Engineer: A histidine lies among a glutamine, a leucine and an alanine on one helix of our target, a DUF892 family protein from Microbacteriaceae.

The target sequence is MFARFETPEELFAYRLGSALTMENDSLQMLADLEKAALSEDVREMFRHHASQTRDQIDNLHEIFRVLGLTMTEARSPTTKKLVKEGNALLRKADEKLRDDIAVAAALRAEHHEISAYQSLVASARRLHPAQVVHLLSANLEQEQHTSEELAAKAKELARTM

The starting minibinder is NRRRERREREELFIALAFEFFRLAQRIVRVLLDEARDNDEGREVIEELERYYSEFRAEFLRALRSAVENGNATELLRRAFRIFLRFLERIAERL

This is the structural model for those sequences.
């Protein structure tokens, strides 16, 4: 663990490791949300997003390899805390509210991920070869699409409850 | 300037290869959305995910090779071929 960061490259490497932790936590969150969801279309949505998250983790692994970095997770507590908040609501809610709560929890996590990738892309454009930027940009684009899907589902659920 | 022109060409070829990568991502996303919306069988969804996973594995192997060998032209050529194979598999399933 660095006591402090001296270069932009060191900070980037740390943030890359934090993104890996974030995505591993998201993968677990999606598995838990699939089990918590009531309707099959919402469950399938979470399974699909889990598959996309695994692809995003593969992209992160490739970036570590391209940069010659040891693949090292770094601290990123945000997703774990969002999960804890979502679980607290699920325990207090009638089963007919499960889909709404699960989709909202996932949507909050996606916005955190969008922010992380926007920062990584901006830094990579300055610091790293084009393939690193392209791999990060692919992850960012997928997260943006996922947030649009989740927002649309949240709107649909609010209308039909 | 010769070095700069070579670097610019290599970056262009890498960018073009990644257009196929991102297009494959978009295509499978659309097809999986359609499969879920129309209550198509789980088998169709699993096959689409498998074809996409294979595409990704092949692309990333091509990227690794191109980085090691410094050959952006070969990356672009392989990316195109890998993308065409992906489309053929999709077309056969549909």

Analyst: That is the target's His134, on a largely helical surface facing two binder helices. Every structure and outcome here is computed, not measured. Substituted residues belong to the binder and their partners to the target. The reference is the best design so far, initially the starting one.

Engineer: Take glutamate in place of Ile14, which packs against Gln131, and valine in place of Arg26, which pairs with Glu141. True or false: these would favor predicted binding.

Analyst: False; predicted binding is far worse, with no reliable pose. Losing either the nonpolar contact or the salt bridge could explain it.

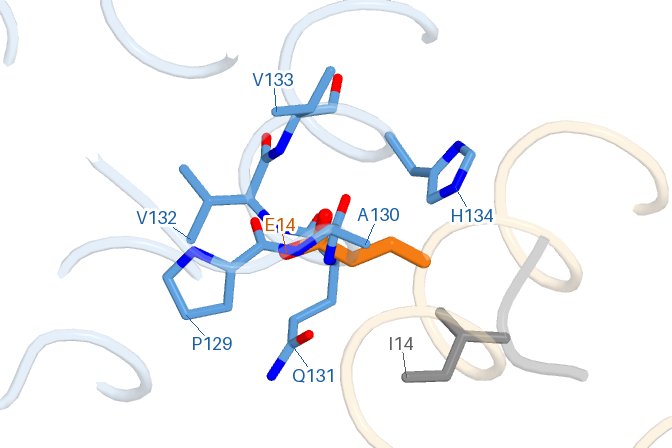
Glutamate in place of Ile14, overlaid on the reference pose near Gln131, with the old side chain gray, the new orange and the target blue. Only one of the repeated predictions is pictured each time, with dashes for its possible hydrogen bonds; the text goes by what most predictions agree on, which may be fewer bonds.

Engineer: Try glutamine in place of Arg22, which grazes Ser137, Ala138 and Glu141, and tyrosine in place of Arg29, which packs and hydrogen-bonds with His145. Would one anticipate weaker predicted binding?

Analyst: Yes, weaker binding is predicted. Both new residues only brush the target, and the lost bond to His145 may contribute.

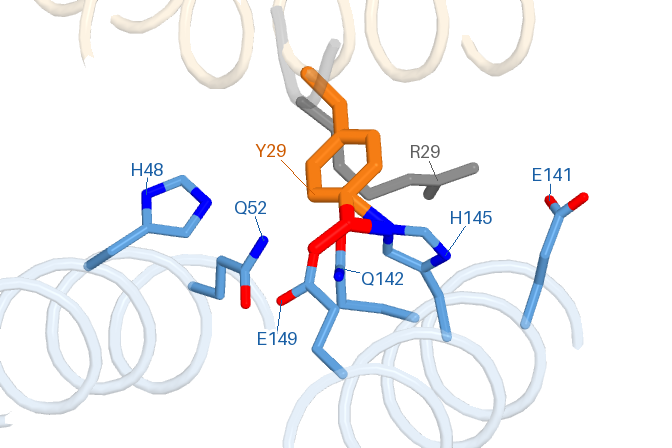
Tyrosine in place of Arg29, with the target's His48, Gln52 and His145.

Engineer: Comment on lysine in place of Arg36, which lies against Glu44 and His48 and pairs with Glu149, plus alanine in place of Glu49, near the like-charged Glu44.

Analyst: They strongly disfavor predicted binding, leaving no dependable pose. Removing a repulsion should help, so I suspect the lysine, which lacks arginine's broad, flat tip.

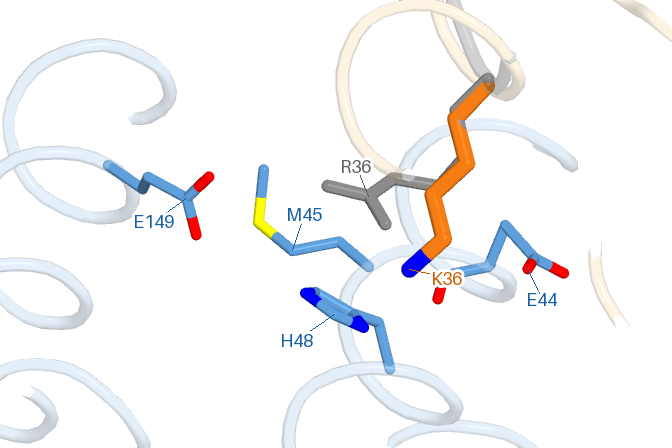
Lysine in place of Arg36, overlaid on the reference pose near Glu44, His48 and Glu149.

Engineer: Consider leucine in place of Phe18, which covers Gln131, His134 and Leu135, and glutamate in place of Arg64, which contacts Arg65 and pairs with Glu62. True or false: modelled binding would benefit.

Analyst: False; the prediction is far worse and the placement uncertain. Leucine offers less surface, and glutamate may repel Glu62.

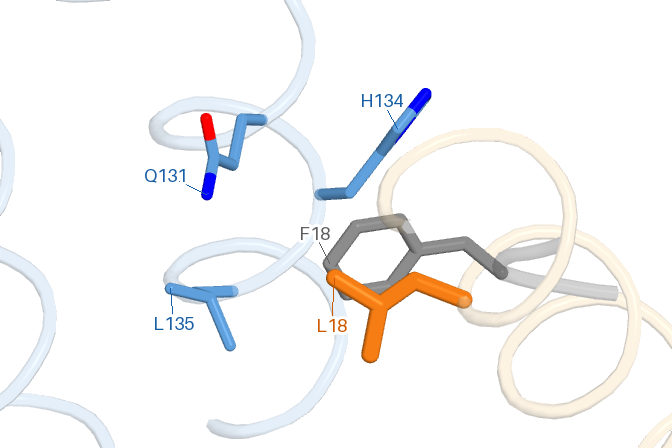
Leucine in place of Phe18, with the target's Gln131, His134 and Leu135.

Engineer: Now combine lysine in place of Arg36 with valine in place of Arg56, which pairs with Asp55 and hydrogen-bonds to its backbone and to Asn59. Is this design expected to bind less well than the reference?

Analyst: Yes, far weaker binding is expected, without a trustworthy pose. Valine cannot make those polar contacts, though the lysine may share responsibility.

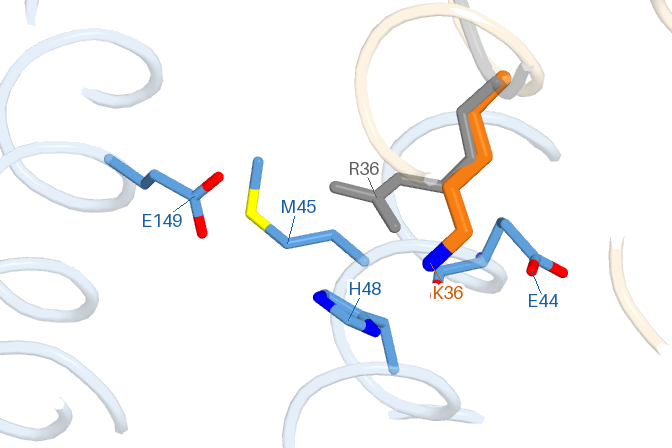
Lysine in place of Arg36, overlaid on the reference pose beside Glu44, His48 and Glu149.

Engineer: Comment on lysine in place of Arg56 alone, at that Asp55 and Asn59 patch.

Analyst: It disfavors predicted binding. Lysine keeps those contacts and adds a salt bridge to Asp58, while the binder's Tyr52 gains Asp55 and its Ile14 loses Gln131. The contacts don't clearly explain the decline.

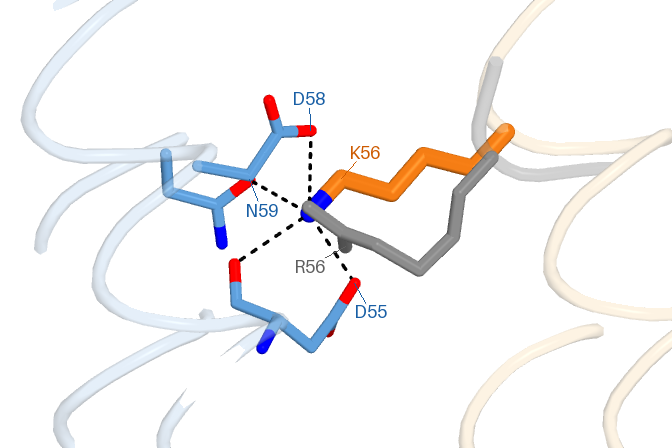
Lysine in place of Arg56, with the target's Asp55, Asp58 and Asn59.

Engineer: Take histidine in place of Arg22, loosely beside Ala138, and arginine in place of Asp33, near the like-charged Glu149. True or false: these would favor predicted binding.

Analyst: True; predicted binding improves, and this becomes the reference. His22 hydrogen-bonds to His134 and packs against it and Ala138, while Arg33 only skims Glu149. The binder's Phe21 also gains Leu135, and its Arg29 pairs with Glu141. The ring's fit and the removed repulsion could both help.

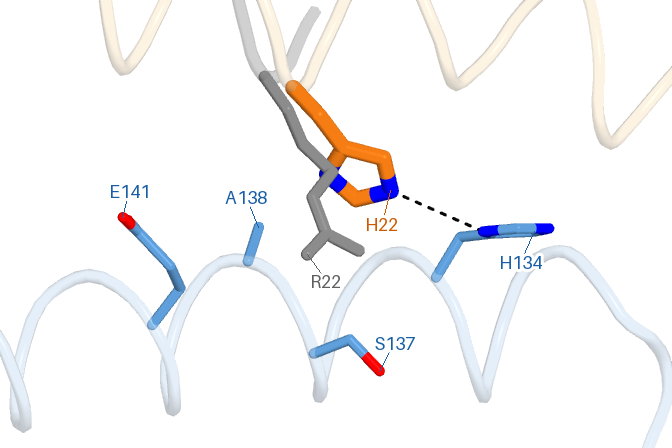
Histidine in place of Arg22, with the target's His134, Ala138 and Glu141.

Engineer: Try glutamine in place of Ile14, against Gln131, and histidine in place of Arg26, now just grazing Glu141. Would one anticipate weaker modelled binding?

Analyst: Yes, it is predicted to be far weaker, with no convincing pose. Position 14 may need a nonpolar side chain, but position 26 again changes with it.

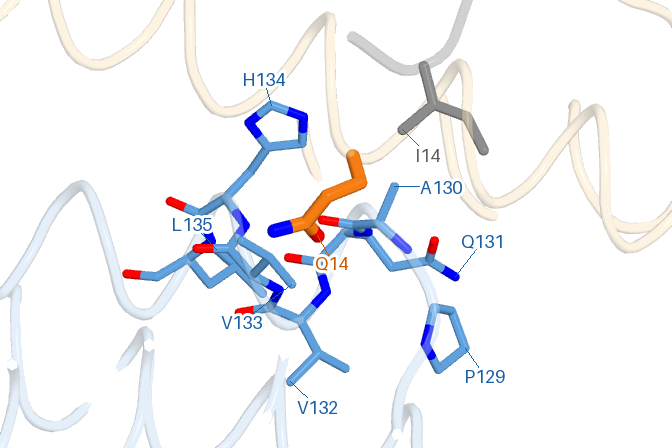
Glutamine in place of Ile14, overlaid on the reference pose near Ala130, Gln131 and His134.

Engineer: Comment on asparagine in place of Arg36, against Glu44 and His48, with histidine in place of Leu60, which brushes Glu62 and Leu135.

Analyst: They sharply disfavor modelled binding, and the pose is unresolved. Asparagine probably lacks the reach, and histidine may fit poorly beside Leu135.

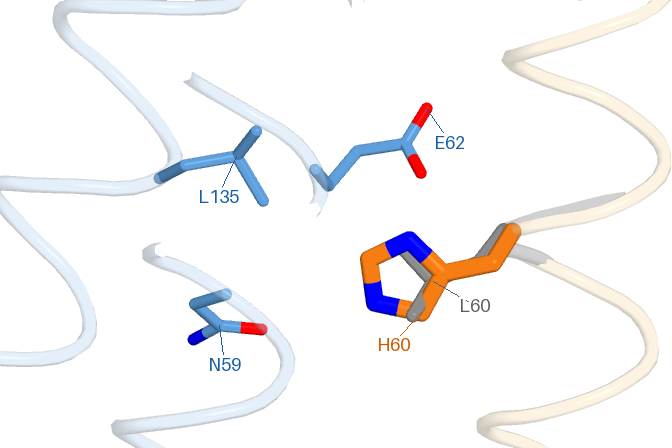
Histidine in place of Leu60, overlaid on the reference pose near Glu62 and Leu135.

Engineer: Consider glutamine in place of Arg33, which skims Glu149, and methionine in place of Leu60, lightly touching Glu62 and Leu135. True or false: computed binding would benefit.

Analyst: False; predicted binding is about the same, so the reference stays. Methionine packs more fully on both partners, and glutamine still skims Glu149. Position 33 seems not to require positive charge.

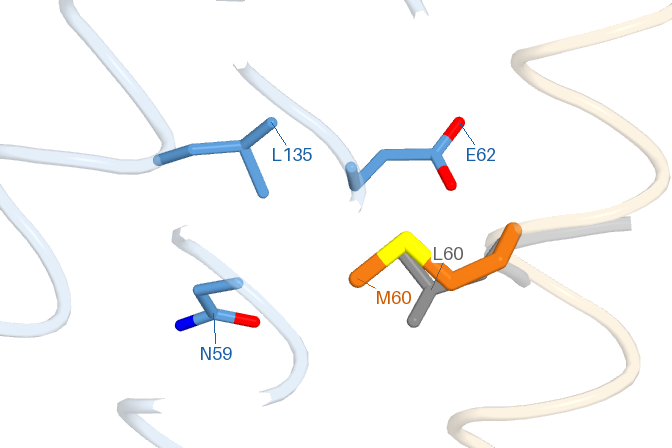
Methionine in place of Leu60, with the target's Glu62 and Leu135.

Engineer: Take glutamine in place of Leu32, which rests on His48, and alanine in place of Arg64, beside Glu62 and Arg65. Is this design predicted to bind less well than the reference?

Analyst: Yes, weaker binding is expected. Glutamine hydrogen-bonds to His48, but alanine gives up the Glu62 salt bridge, and the binder's Arg36 stops packing on His48. The new bond apparently cannot compensate.

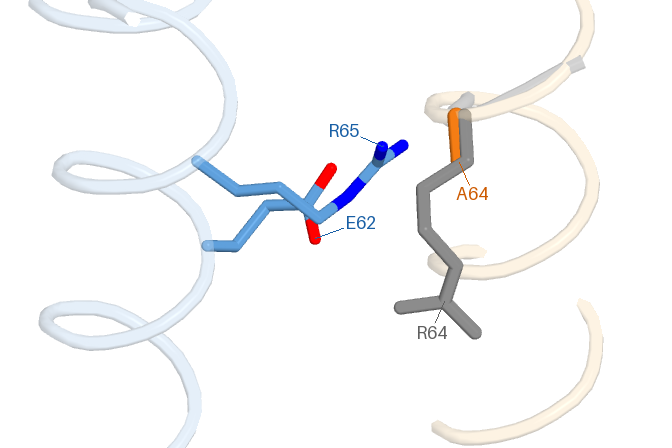
Alanine in place of Arg64, with the target's Glu62 and Arg65.

Engineer: Comment on aspartate in place of Arg56, the partner of Asp55, with isoleucine in place of Leu63, which packs against Gln131.

Analyst: They heavily disfavor predicted binding, and no credible pose emerges. Aspartate would likely repel Asp55 and Asp58; isoleucine's share is unknown.

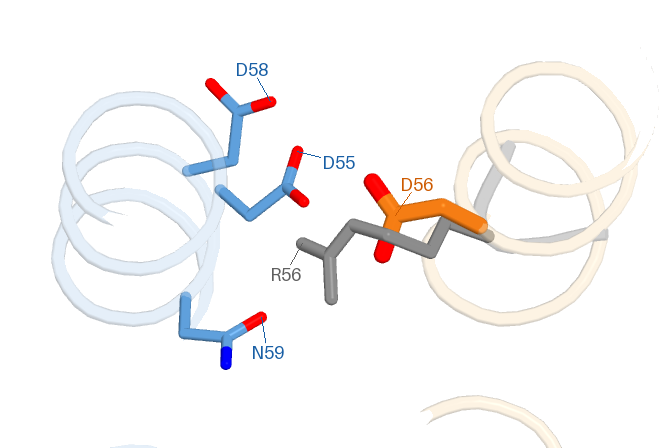
Aspartate in place of Arg56, overlaid on the reference pose near Asp55, Asp58 and Asn59.

Engineer: Try glutamate in place of Asn38, which has no steady target contact. True or false: it would favor modelled binding.

Analyst: False; it is predicted to disfavor binding. Glutamate has no steady partner either, so the contacts offer no explanation.

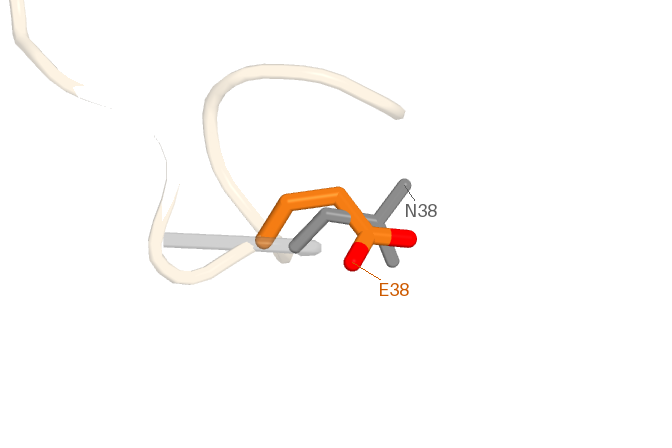
Glutamate in place of Asn38, with no target residue close enough to draw.

Engineer: Consider serine in place of Ala15, which just reaches His134. Would one anticipate weaker predicted binding?

Analyst: No; better binding is predicted, and this becomes the reference. Serine packs and hydrogen-bonds with His134, although the binder's Arg29 loses its Glu141 salt bridge. The hydroxyl probably helps by supplying a polar partner with little added bulk.

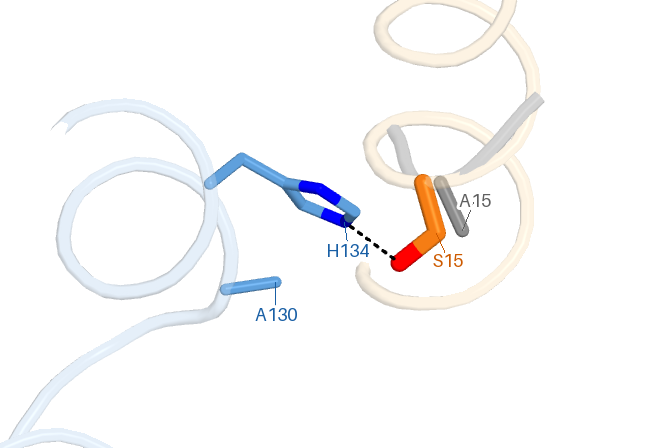
Serine in place of Ala15, with the target's Ala130 and His134.

Engineer: Comment on glutamine in place of Glu11, which brushes Pro129 and Ala130, plus lysine in place of Arg56, at Asp55 and Asn59.

Analyst: Predicted binding is comparable, so the reference stands. Glutamine packs on Pro129 and Ala130 and bonds to the latter's backbone, while lysine pairs with Asp55 and Asp58. The binder's Ile14 gains Ala130 and its Glu49 gains Ser51, but its Phe21 packing and Gln25 bond at Ala138 go. Gains and losses may cancel.

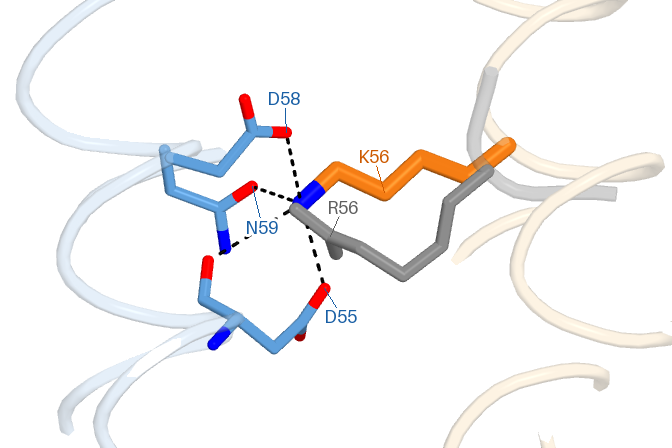
Lysine in place of Arg56, with the target's Asp55, Asp58 and Asn59.

Engineer: Take serine in place of Phe18, over Gln131, His134 and Leu135, and tryptophan in place of Arg42, near the like-charged Arg47. True or false: these would favor predicted binding.

Analyst: False; the prediction is far worse, with no reliable placement. As with leucine, losing the aromatic ring is a plausible cause, though tryptophan's bulk could matter.

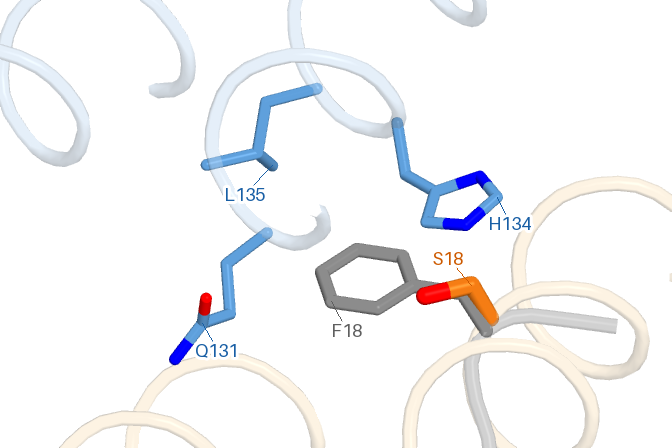
Serine in place of Phe18, with the target's Gln131, His134 and Leu135.

Engineer: Try glutamine in place of Arg36, which engages Glu44, His48 and Glu149, and proline in place of Leu63, against Gln131. Is this design expected to bind less well than the reference?

Analyst: Yes, much weaker binding is predicted. Glutamine keeps only Glu44, and proline scarcely reaches Gln131 and may distort its helix. The binder's Arg33 picks up Glu149, but its Arg29 loses the His145 hydrogen bond.

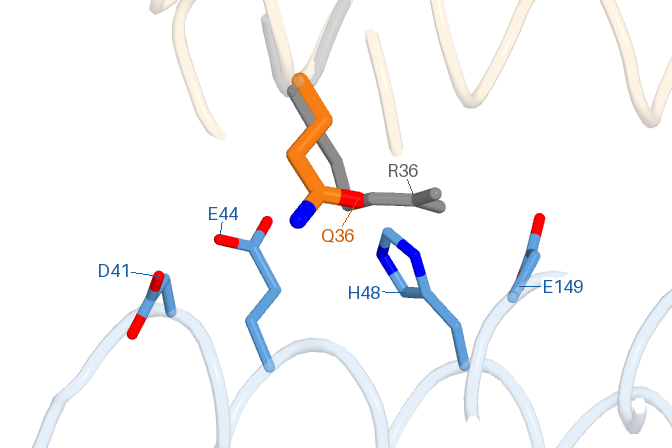
Glutamine in place of Arg36, with the target's Glu44, His48 and Glu149.

Engineer: Which design is best overall, and what does this target want?

Analyst: The one carrying Ser15, His22 and Arg33. It is predicted to bind far better than the start, with a confidently modelled interface.

Its sequence is NRRRERREREELFISLAFEFFHLAQRIVRVLLREARDNDEGREVIEELERYYSEFRAEFLRALRSAVENGNATELLRRAFRIFLRFLERIAERL

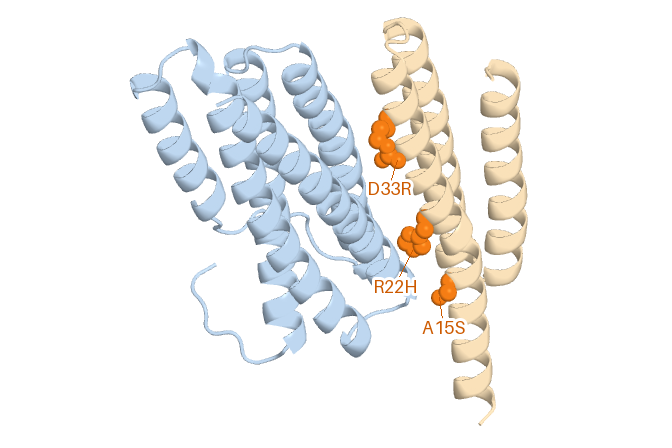
The final complex, with the target pale blue, the binder pale orange and the changed side chains as orange spheres.

Analyst: The predictions favor giving the target's His134 hydrogen-bonding partners, a small hydroxyl at binder position 15 and a histidine ring at 22. Around them, the binder's Ile14, Phe18, Phe21 and Leu63 provide nonpolar cover from Gln131 to Ala138, and its Leu32 rests on His48. The predictions also favor keeping binder arginines at 26 for Glu141, 29 for His145, 36 for Glu44, His48 and Glu149, 56 for Asp55 and Asn59, and 64 for Glu62.

They argue against shrinking Phe18, making position 14 polar, shortening those arginines, putting acids opposite acids or placing proline within a helix. Most of that evidence comes from paired substitutions, so individual contributions remain uncertain, and extra contacts alone do not ensure better predicted binding.